User: How does this antibody Fv sit on its target, a DUF1653 domain-containing protein from Candidatus Woesebacteria?

Target: MDHSTKKLDQQIAQAIQKVDIGGVYYHYKNSEKFYVVESVGFLEATEEVCVVYRALYDKGIVWVRTLENFIEKIGDTSRFVKVS

Starting design: VH: QVQLLESGGKLVKPGGSLRLSCAASGFTLNDYNMIWIRQAPGKGLEWISYIVAGTNFKIYADSLMGRFTISRDNAKNSLYLQMNSLRTEDTAVYYCARLTLIVSEYTDDTYIATHWGQGTLVTVSS VL: DIVMTQSPLSLPVTPGEPASISCRSSQSLLNPDGSNRLEWYLQKPGQSPQLLIYLASNRFSGVPDRFSGSGSGTDFTLKISRVEAEDAGVYYCMQRLQYPRTFGGGTKVEIK

Computed backbone of the complex, before any changes:
Amino acid sequence: MDHSTKKLDQQIAQAIQKVDIGGVYYHYKNSEKFYVVESVGFLEATEEVCVVYRALYDKGIVWVRTLENFIEKIGDTSRFVKVS
Amino acid sequence: QVQLLESGGKLVKPGGSLRLSCAASGFTLNDYNMIWIRQAPGKGLEWISYIVAGTNFKIYADSLMGRFTISRDNAKNSLYLQMNSLRTEDTAVYYCARLTLIVSEYTDDTYIATHWGQGTLVTVSS
Amino acid sequence: DIVMTQSPLSLPVTPGEPASISCRSSQSLLNPDGSNRLEWYLQKPGQSPQLLIYLASNRFSGVPDRFSGSGSGTDFTLKISRVEAEDAGVYYCMQRLQYPRTFGGGTKVEIK
Repeated sequence: MDHSTKKLDQQIAQAIQKVDIGGVYYHYKNSEKFYVVESVGFLEATEEVCVVYRALYDKGIVWVRTLENFIEKIGDTSRFVKVS
Repeated sequence: QVQLLESGGKLVKPGGSLRLSCAASGFTLNDYNMIWIRQAPGKGLEWISYIVAGTNFKIYADSLMGRFTISRDNAKNSLYLQMNSLRTEDTAVYYCARLTLIVSEYTDDTYIATHWGQGTLVTVSS
Repeated sequence: DIVMTQSPLSLPVTPGEPASISCRSSQSLLNPDGSNRLEWYLQKPGQSPQLLIYLASNRFSGVPDRFSGSGSGTDFTLKISRVEAEDAGVYYCMQRLQYPRTFGGGTKVEIK
């Protein structure tokens, strides 16, 4: 993979067109449990673009998913749906 | 027994401010997601704001345009709605409600507005 | 926003007769987990709303079995098999699929 700073910057720029850093989302299965997207980055081993997000319930666990998985359409809805 | 009691509704002039209270008894308010819903005279119900249990995360209807603030005081076990820059279209009965977790065979987690207060009337008129 | 449309707006009913209330949504309320995110509420005169039905067809605790909910996708029905005087009030459907949560305009059930 090309690790140039310019190419990585372009991948992040494309990712933030698809997810909002600081945005609040819920998973389609439970619209009463919320998450905030804290950052977008790379999984070093695979160079996959990932979304880092935090639960706004319980202990506030931080989760990571690939960008593709986070934005995936499930039927007529998105896996994660933006609230604000 | 779970009870919610709204108070503070009164007549105010357009552009004014008003703070509504919702006193909770029979449960710890901070353990539950809480919402405000309003009903204009002769009209249907409108969801307006939401505060997440144990956090300061809040959601508002876009129609409020940043004029309202939901908050909670755990020491008083009370929910509040601060309303600023009031308009005639804000005239309504305001209800607070508690979301309660209901487990169903269909979904793992289902939260339903099972308990409502009796409402407090806000009238915005010149 | 999901628009919820109820019909009829007013429904006068003779005690002991059935009643049927329709709710239609501007988009499907069927969640990919197979659940329909639709609720029914009753607001009796002078009272706050009370939950009757959740997930389109489940009666909430304490709700009489004469109330039943049905439907899927965009079309939902609340039926009262034998209307009683205490059933008078305004019935609302509400979607819980997305934010903002939205209600129907209401159906006023009157006992004649």

Model: Numbering runs sequentially along the heavy chain (HC), light chain (LC) and target. HC Tyr50, LC Arg96, LC Tyr99 and LC Arg101 surround target Glu32, while HC Val52, Phe57 and Ile59 cover target Phe34. All structures and binding outcomes here are computed, not measured. Each step is compared with the reference, the best design so far.

User: Is LC Arg96 to Lys with LC Tyr99 to Asn expected to keep, gain or lose binding?

Model: Likely to keep it. Lys96 preserves the salt bridge to target Glu32, but Asn99 gives up the ring's packing and hydrogen bonds. New bonds from HC Asp108 to target Asn30 and Lys33 may compensate.

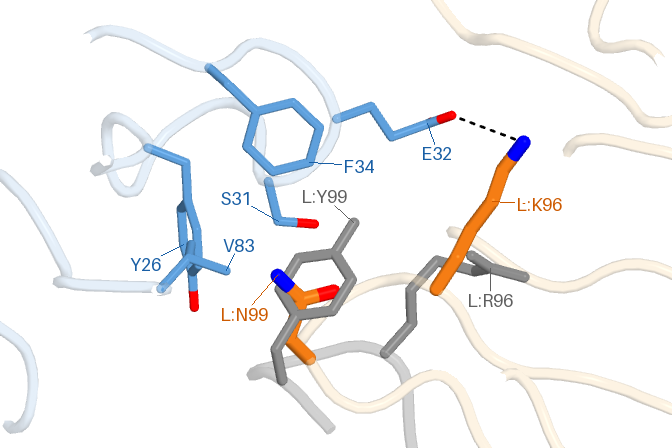
LC Arg96 to Lys and Tyr99 to Asn near target Glu32 and Phe34, with old side chains gray, new ones orange and target residues blue. Each close-up shows one of several predicted models, with close polar atoms joined by dashes; a bond that most other predictions lack is treated as absent in the text.

User: Do HC Ile59 to Leu and LC Leu97 to Arg impair binding?

Model: No, predicted binding improves, making this the reference. Leu59 still covers target Phe34 and Val83. Arg97 keeps a backbone hydrogen bond to target Tyr26 and adds a salt bridge to Asp76, the likelier source of the gain.

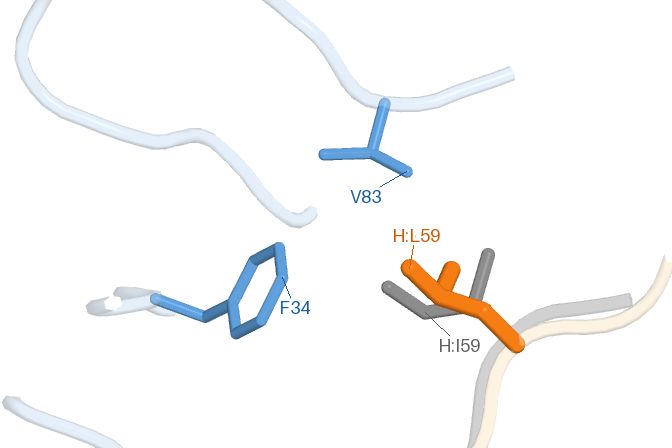
HC Ile59 to Leu beside target Phe34 and Val83.

User: Is HC Thr55 to Ile with LC Tyr99 to Glu an improvement or a regression?

Model: A large predicted regression, with no reliable pose. Thr55 lay against target Leu56. Glu99 would replace a well-packed ring with negative charge near target Glu32, plausibly causing repulsion.

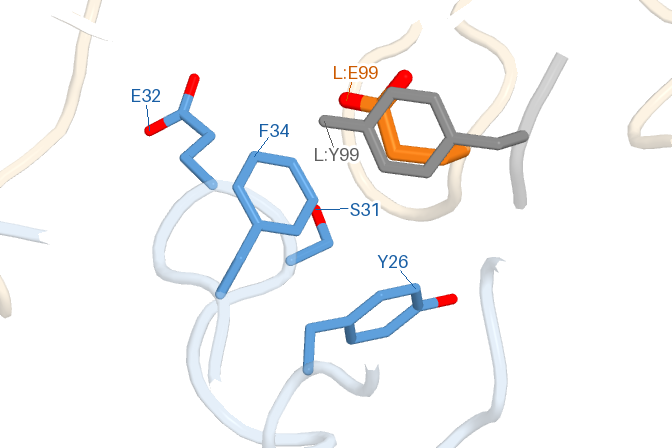
LC Tyr99 to Glu beside target Glu32 and Phe34.

User: What is expected from HC Asp109 to Ser with LC Asn31 to Arg?

Model: Likely a heavy loss of binding. Ser109 trades the salt bridge to target Lys33 for hydrogen bonds to Lys29 and Asn30. Arg31 still bonds to target Tyr28, but LC Arg37 releases the Lys29 backbone. Either mutation could be responsible.

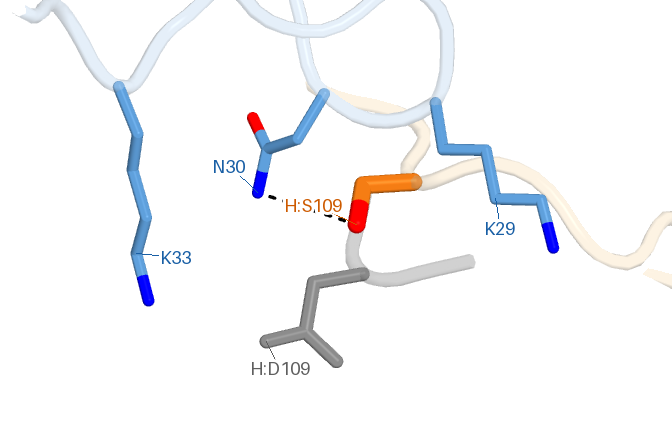
HC Asp109 to Ser beside target Lys29, Asn30 and Lys33.

User: Do LC Ser28 to Ala and LC Asn31 to Gly impair binding?

Model: Yes, severely in the prediction, which finds no dependable pose. Ser28 only grazed target Asp76, whereas Asn31 bonded to the Tyr28 backbone. Glycine lacks that side chain and may loosen the loop.

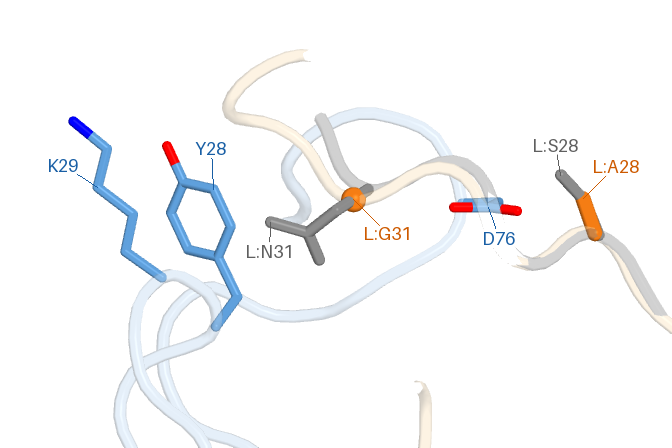
LC Ser28 to Ala and Asn31 to Gly, overlaid on the earlier pose near target Tyr28 and Asp76.

User: Is HC Asp109 to Glu with LC Gln98 to Arg better or worse?

Model: A predicted improvement, and the new reference. The longer Glu109 keeps the salt bridge to target Lys33 and also reaches Asn30. Arg98 hydrogen-bonds to target Thr77, where glutamine only brushed Tyr26. Both may contribute.

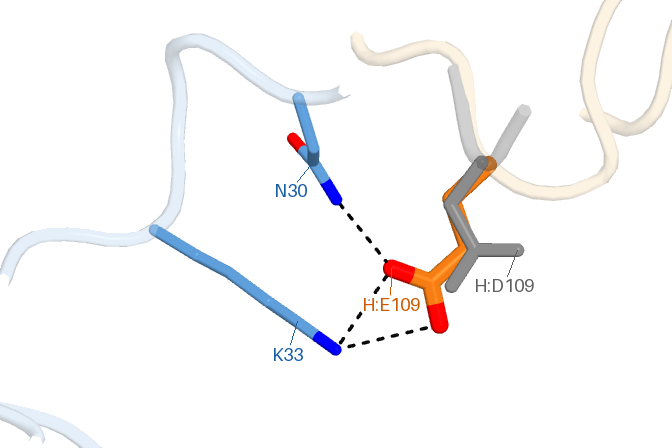
HC Asp109 to Glu beside target Asn30 and Lys33.

User: Should LC Asn31 to Met with LC Pro32 to Met keep, gain or lose binding?

Model: Likely to lose a great deal. Met31 cannot make asparagine's hydrogen bond to the target Tyr28 backbone. Met32 retains target Tyr28 and Ile74 but leaves Thr77, and proline's rigidity is gone.

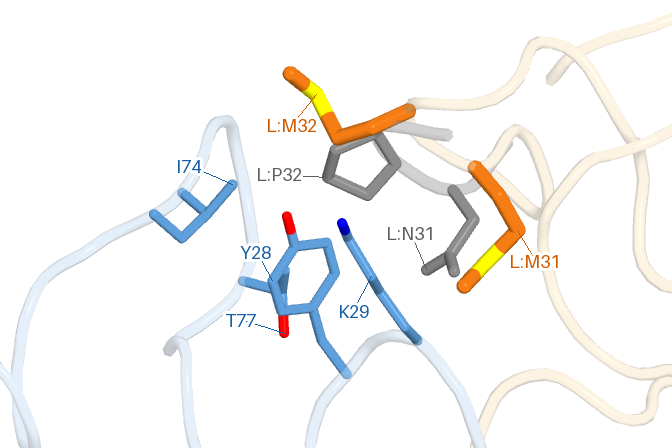
LC Asn31 to Met and Pro32 to Met beside target Tyr28, Ile74 and Thr77.

User: Do LC Pro32 to Asp and LC Tyr99 to Arg impair binding?

Model: Yes, predicted binding falls sharply, and no trustworthy pose emerges. Both put charge where rings met largely nonpolar target surface: Tyr28 and Ile74 for the proline, Tyr26, Phe34 and Val83 for the tyrosine.

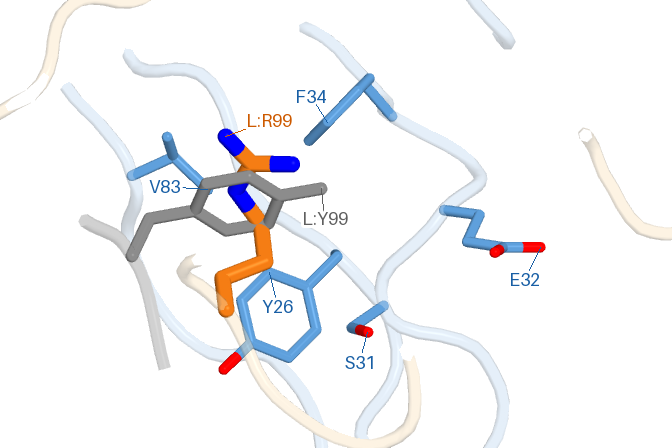
LC Tyr99 to Arg near target Tyr26, Phe34 and Val83.

User: Is LC Ser28 to Gly with LC Arg96 to Lys an improvement or a regression?

Model: A large predicted regression. Lys96 still pairs with target Glu32, but HC Tyr50, HC Glu109 and LC Asn31 lose hydrogen bonds. Lysine was tolerated earlier in a different combination, so a loop loosened by Gly28 is a tentative explanation.

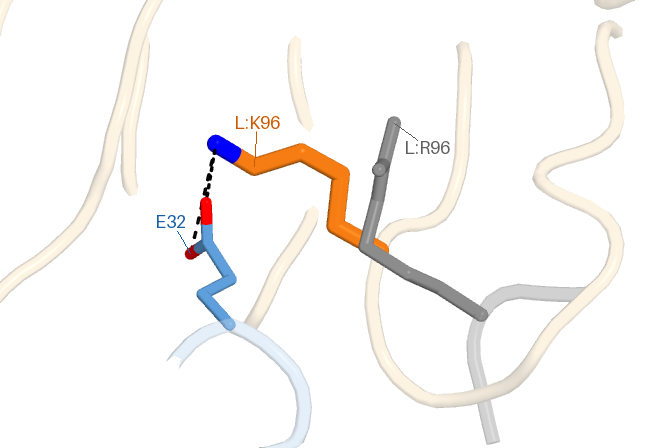
LC Arg96 to Lys beside target Glu32.

User: What is expected from HC Tyr111 to Arg with LC Tyr99 to Val?

Model: Likely much weaker binding. Arg111 swaps packing against target Glu32 for a backbone hydrogen bond. Val99 retains the nonpolar contacts but drops the bonds to target Ser31 and Glu32. HC Tyr50 also releases Glu32, so the network there appears to fray.

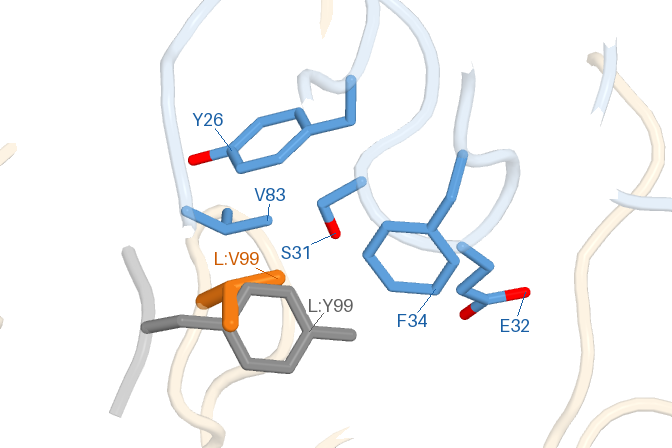
LC Tyr99 to Val beside target Ser31, Glu32 and Phe34.

User: Do HC Phe57 to Tyr and HC Leu59 to Ile impair binding?

Model: Yes, predicted binding weakens. The pose shifts, Tyr57 leaves target Phe34 for Val36, and HC Glu109 nears the like-charged target Asp58. Ile59 packs as leucine did, so the added hydroxyl seems the likelier cause.

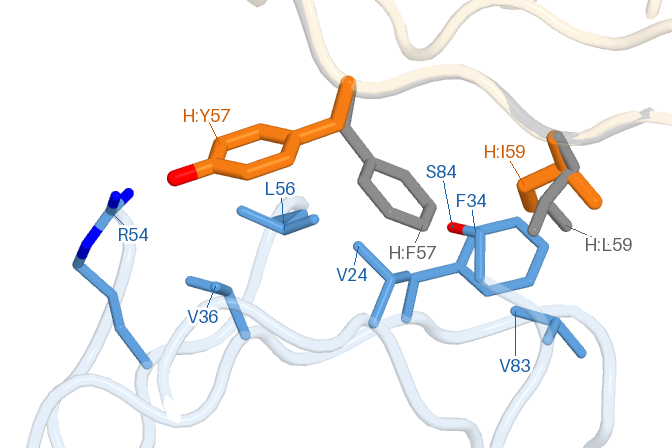
HC Phe57 to Tyr and Leu59 to Ile near target Phe34 and Val36, with the old binder overlaid on the new pose.

User: Is HC Leu59 to Phe with LC Tyr99 to Arg better or worse?

Model: Far worse in the prediction, with no credible pose. Both original residues met target Phe34 and Val83. Phenylalanine may crowd that patch, and arginine's charge may suit it poorly.

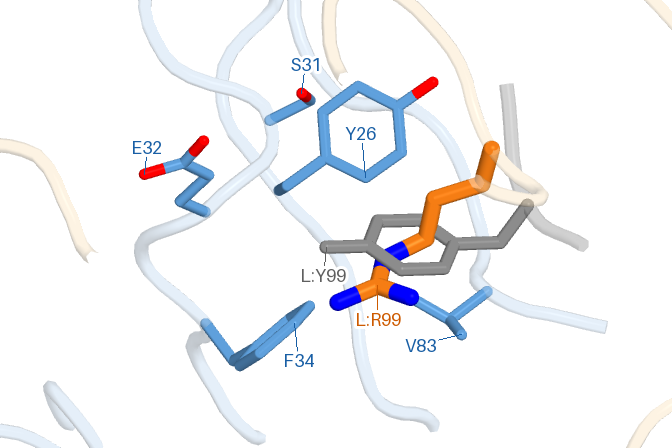
LC Tyr99 to Arg beside target Phe34 and Val83.

User: Should HC Thr110 to Val with LC Tyr99 to Trp keep, gain or lose binding?

Model: Likely to gain, so this becomes the reference. Trp99 loses the hydrogen bond to target Glu32 but keeps the one to the Ser31 backbone, and its broader ring may cover Tyr26, Phe34 and Val83 better. Val110 makes no lasting contact, though it could act indirectly.

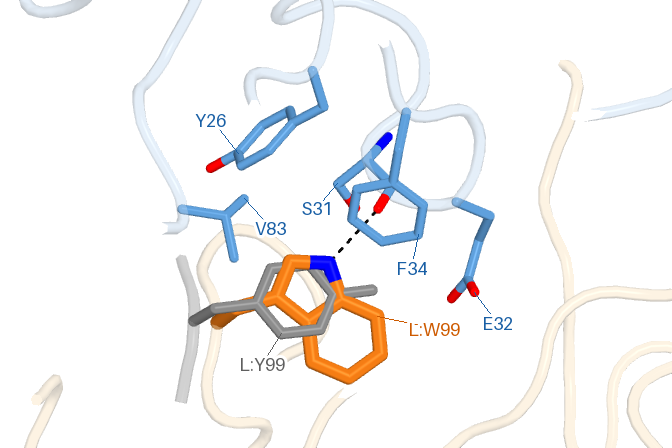
LC Tyr99 to Trp beside target Tyr26, Ser31, Phe34 and Val83.

User: Do HC Thr107 to Ser and HC Ile112 to Val impair binding?

Model: No, predicted binding is about level, and the reference stands. Neither original residue steadily touches the target, and Ser107 merely skims target Lys29.

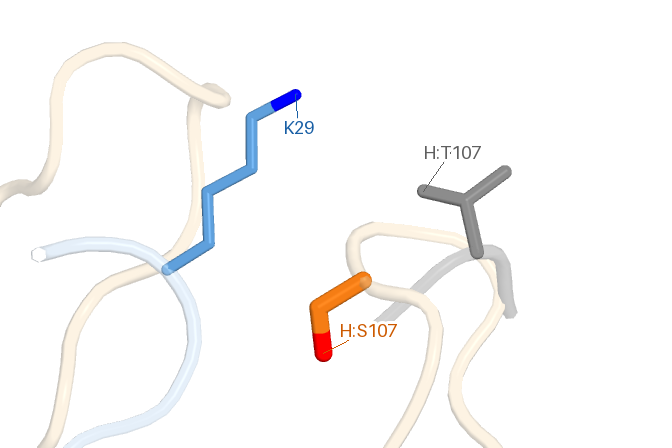
HC Thr107 to Ser near target Lys29.

User: Is HC Tyr111 to Lys with LC Arg97 to Leu an improvement or a regression?

Model: A large predicted regression. Lys111 scarcely reaches target Glu32, where tyrosine packed. Leu97 loses both the salt bridge to target Asp76 and the bond to Tyr26. Either loss could matter.

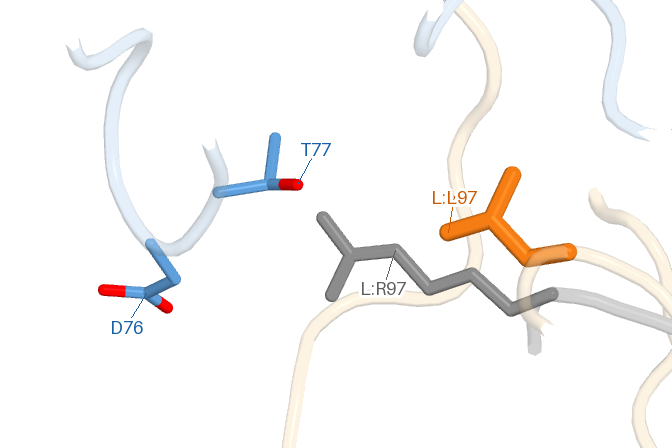
LC Arg97 to Leu near target Asp76 and Thr77.

User: Which design comes out best?

Model: The one carrying HC Leu59, Glu109 and Val110 with LC Arg97, Arg98 and Trp99. It is predicted to bind far better than the start, with moderate confidence in its interface.

Final design: VH: QVQLLESGGKLVKPGGSLRLSCAASGFTLNDYNMIWIRQAPGKGLEWISYIVAGTNFKLYADSLMGRFTISRDNAKNSLYLQMNSLRTEDTAVYYCARLTLIVSEYTDEVYIATHWGQGTLVTVSS VL: DIVMTQSPLSLPVTPGEPASISCRSSQSLLNPDGSNRLEWYLQKPGQSPQLLIYLASNRFSGVPDRFSGSGSGTDFTLKISRVEAEDAGVYYCMQRRRWPRTFGGGTKVEIK

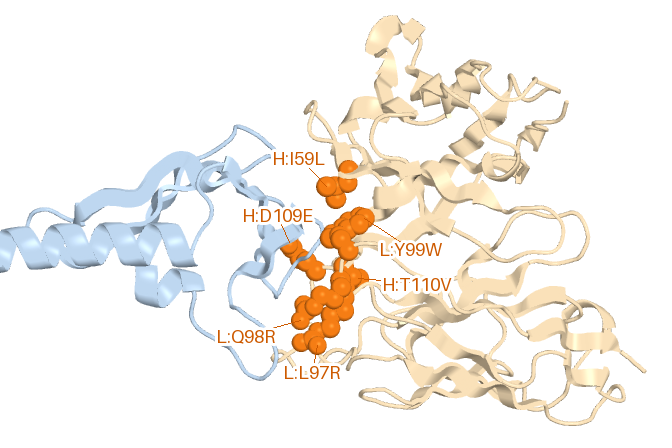
The final complex, target pale blue and binder pale orange, with mutated side chains as orange spheres.

User: What does this target want from a binder?

Model: The predictions favor nonpolar cover for target Phe34, Val83 and Tyr26, from HC Phe57, HC Leu59 and a large aromatic at LC 99. Around that, they favor complementary charges: LC Arg96 and Arg101 for target Glu32, LC Arg97 for Asp76, and HC Glu109 for Lys33, with LC Arg98 bonding to Thr77. They also favor keeping HC Tyr50 and Tyr111 against target Glu32, and LC Asn31 and Pro32 against Tyr28.

They disfavor charge at LC 99, tyrosine at HC 57, basic residues at HC 111, and replacing LC Ser28, Asn31 or Pro32. Mutations came in pairs, so each single-position preference remains an inference.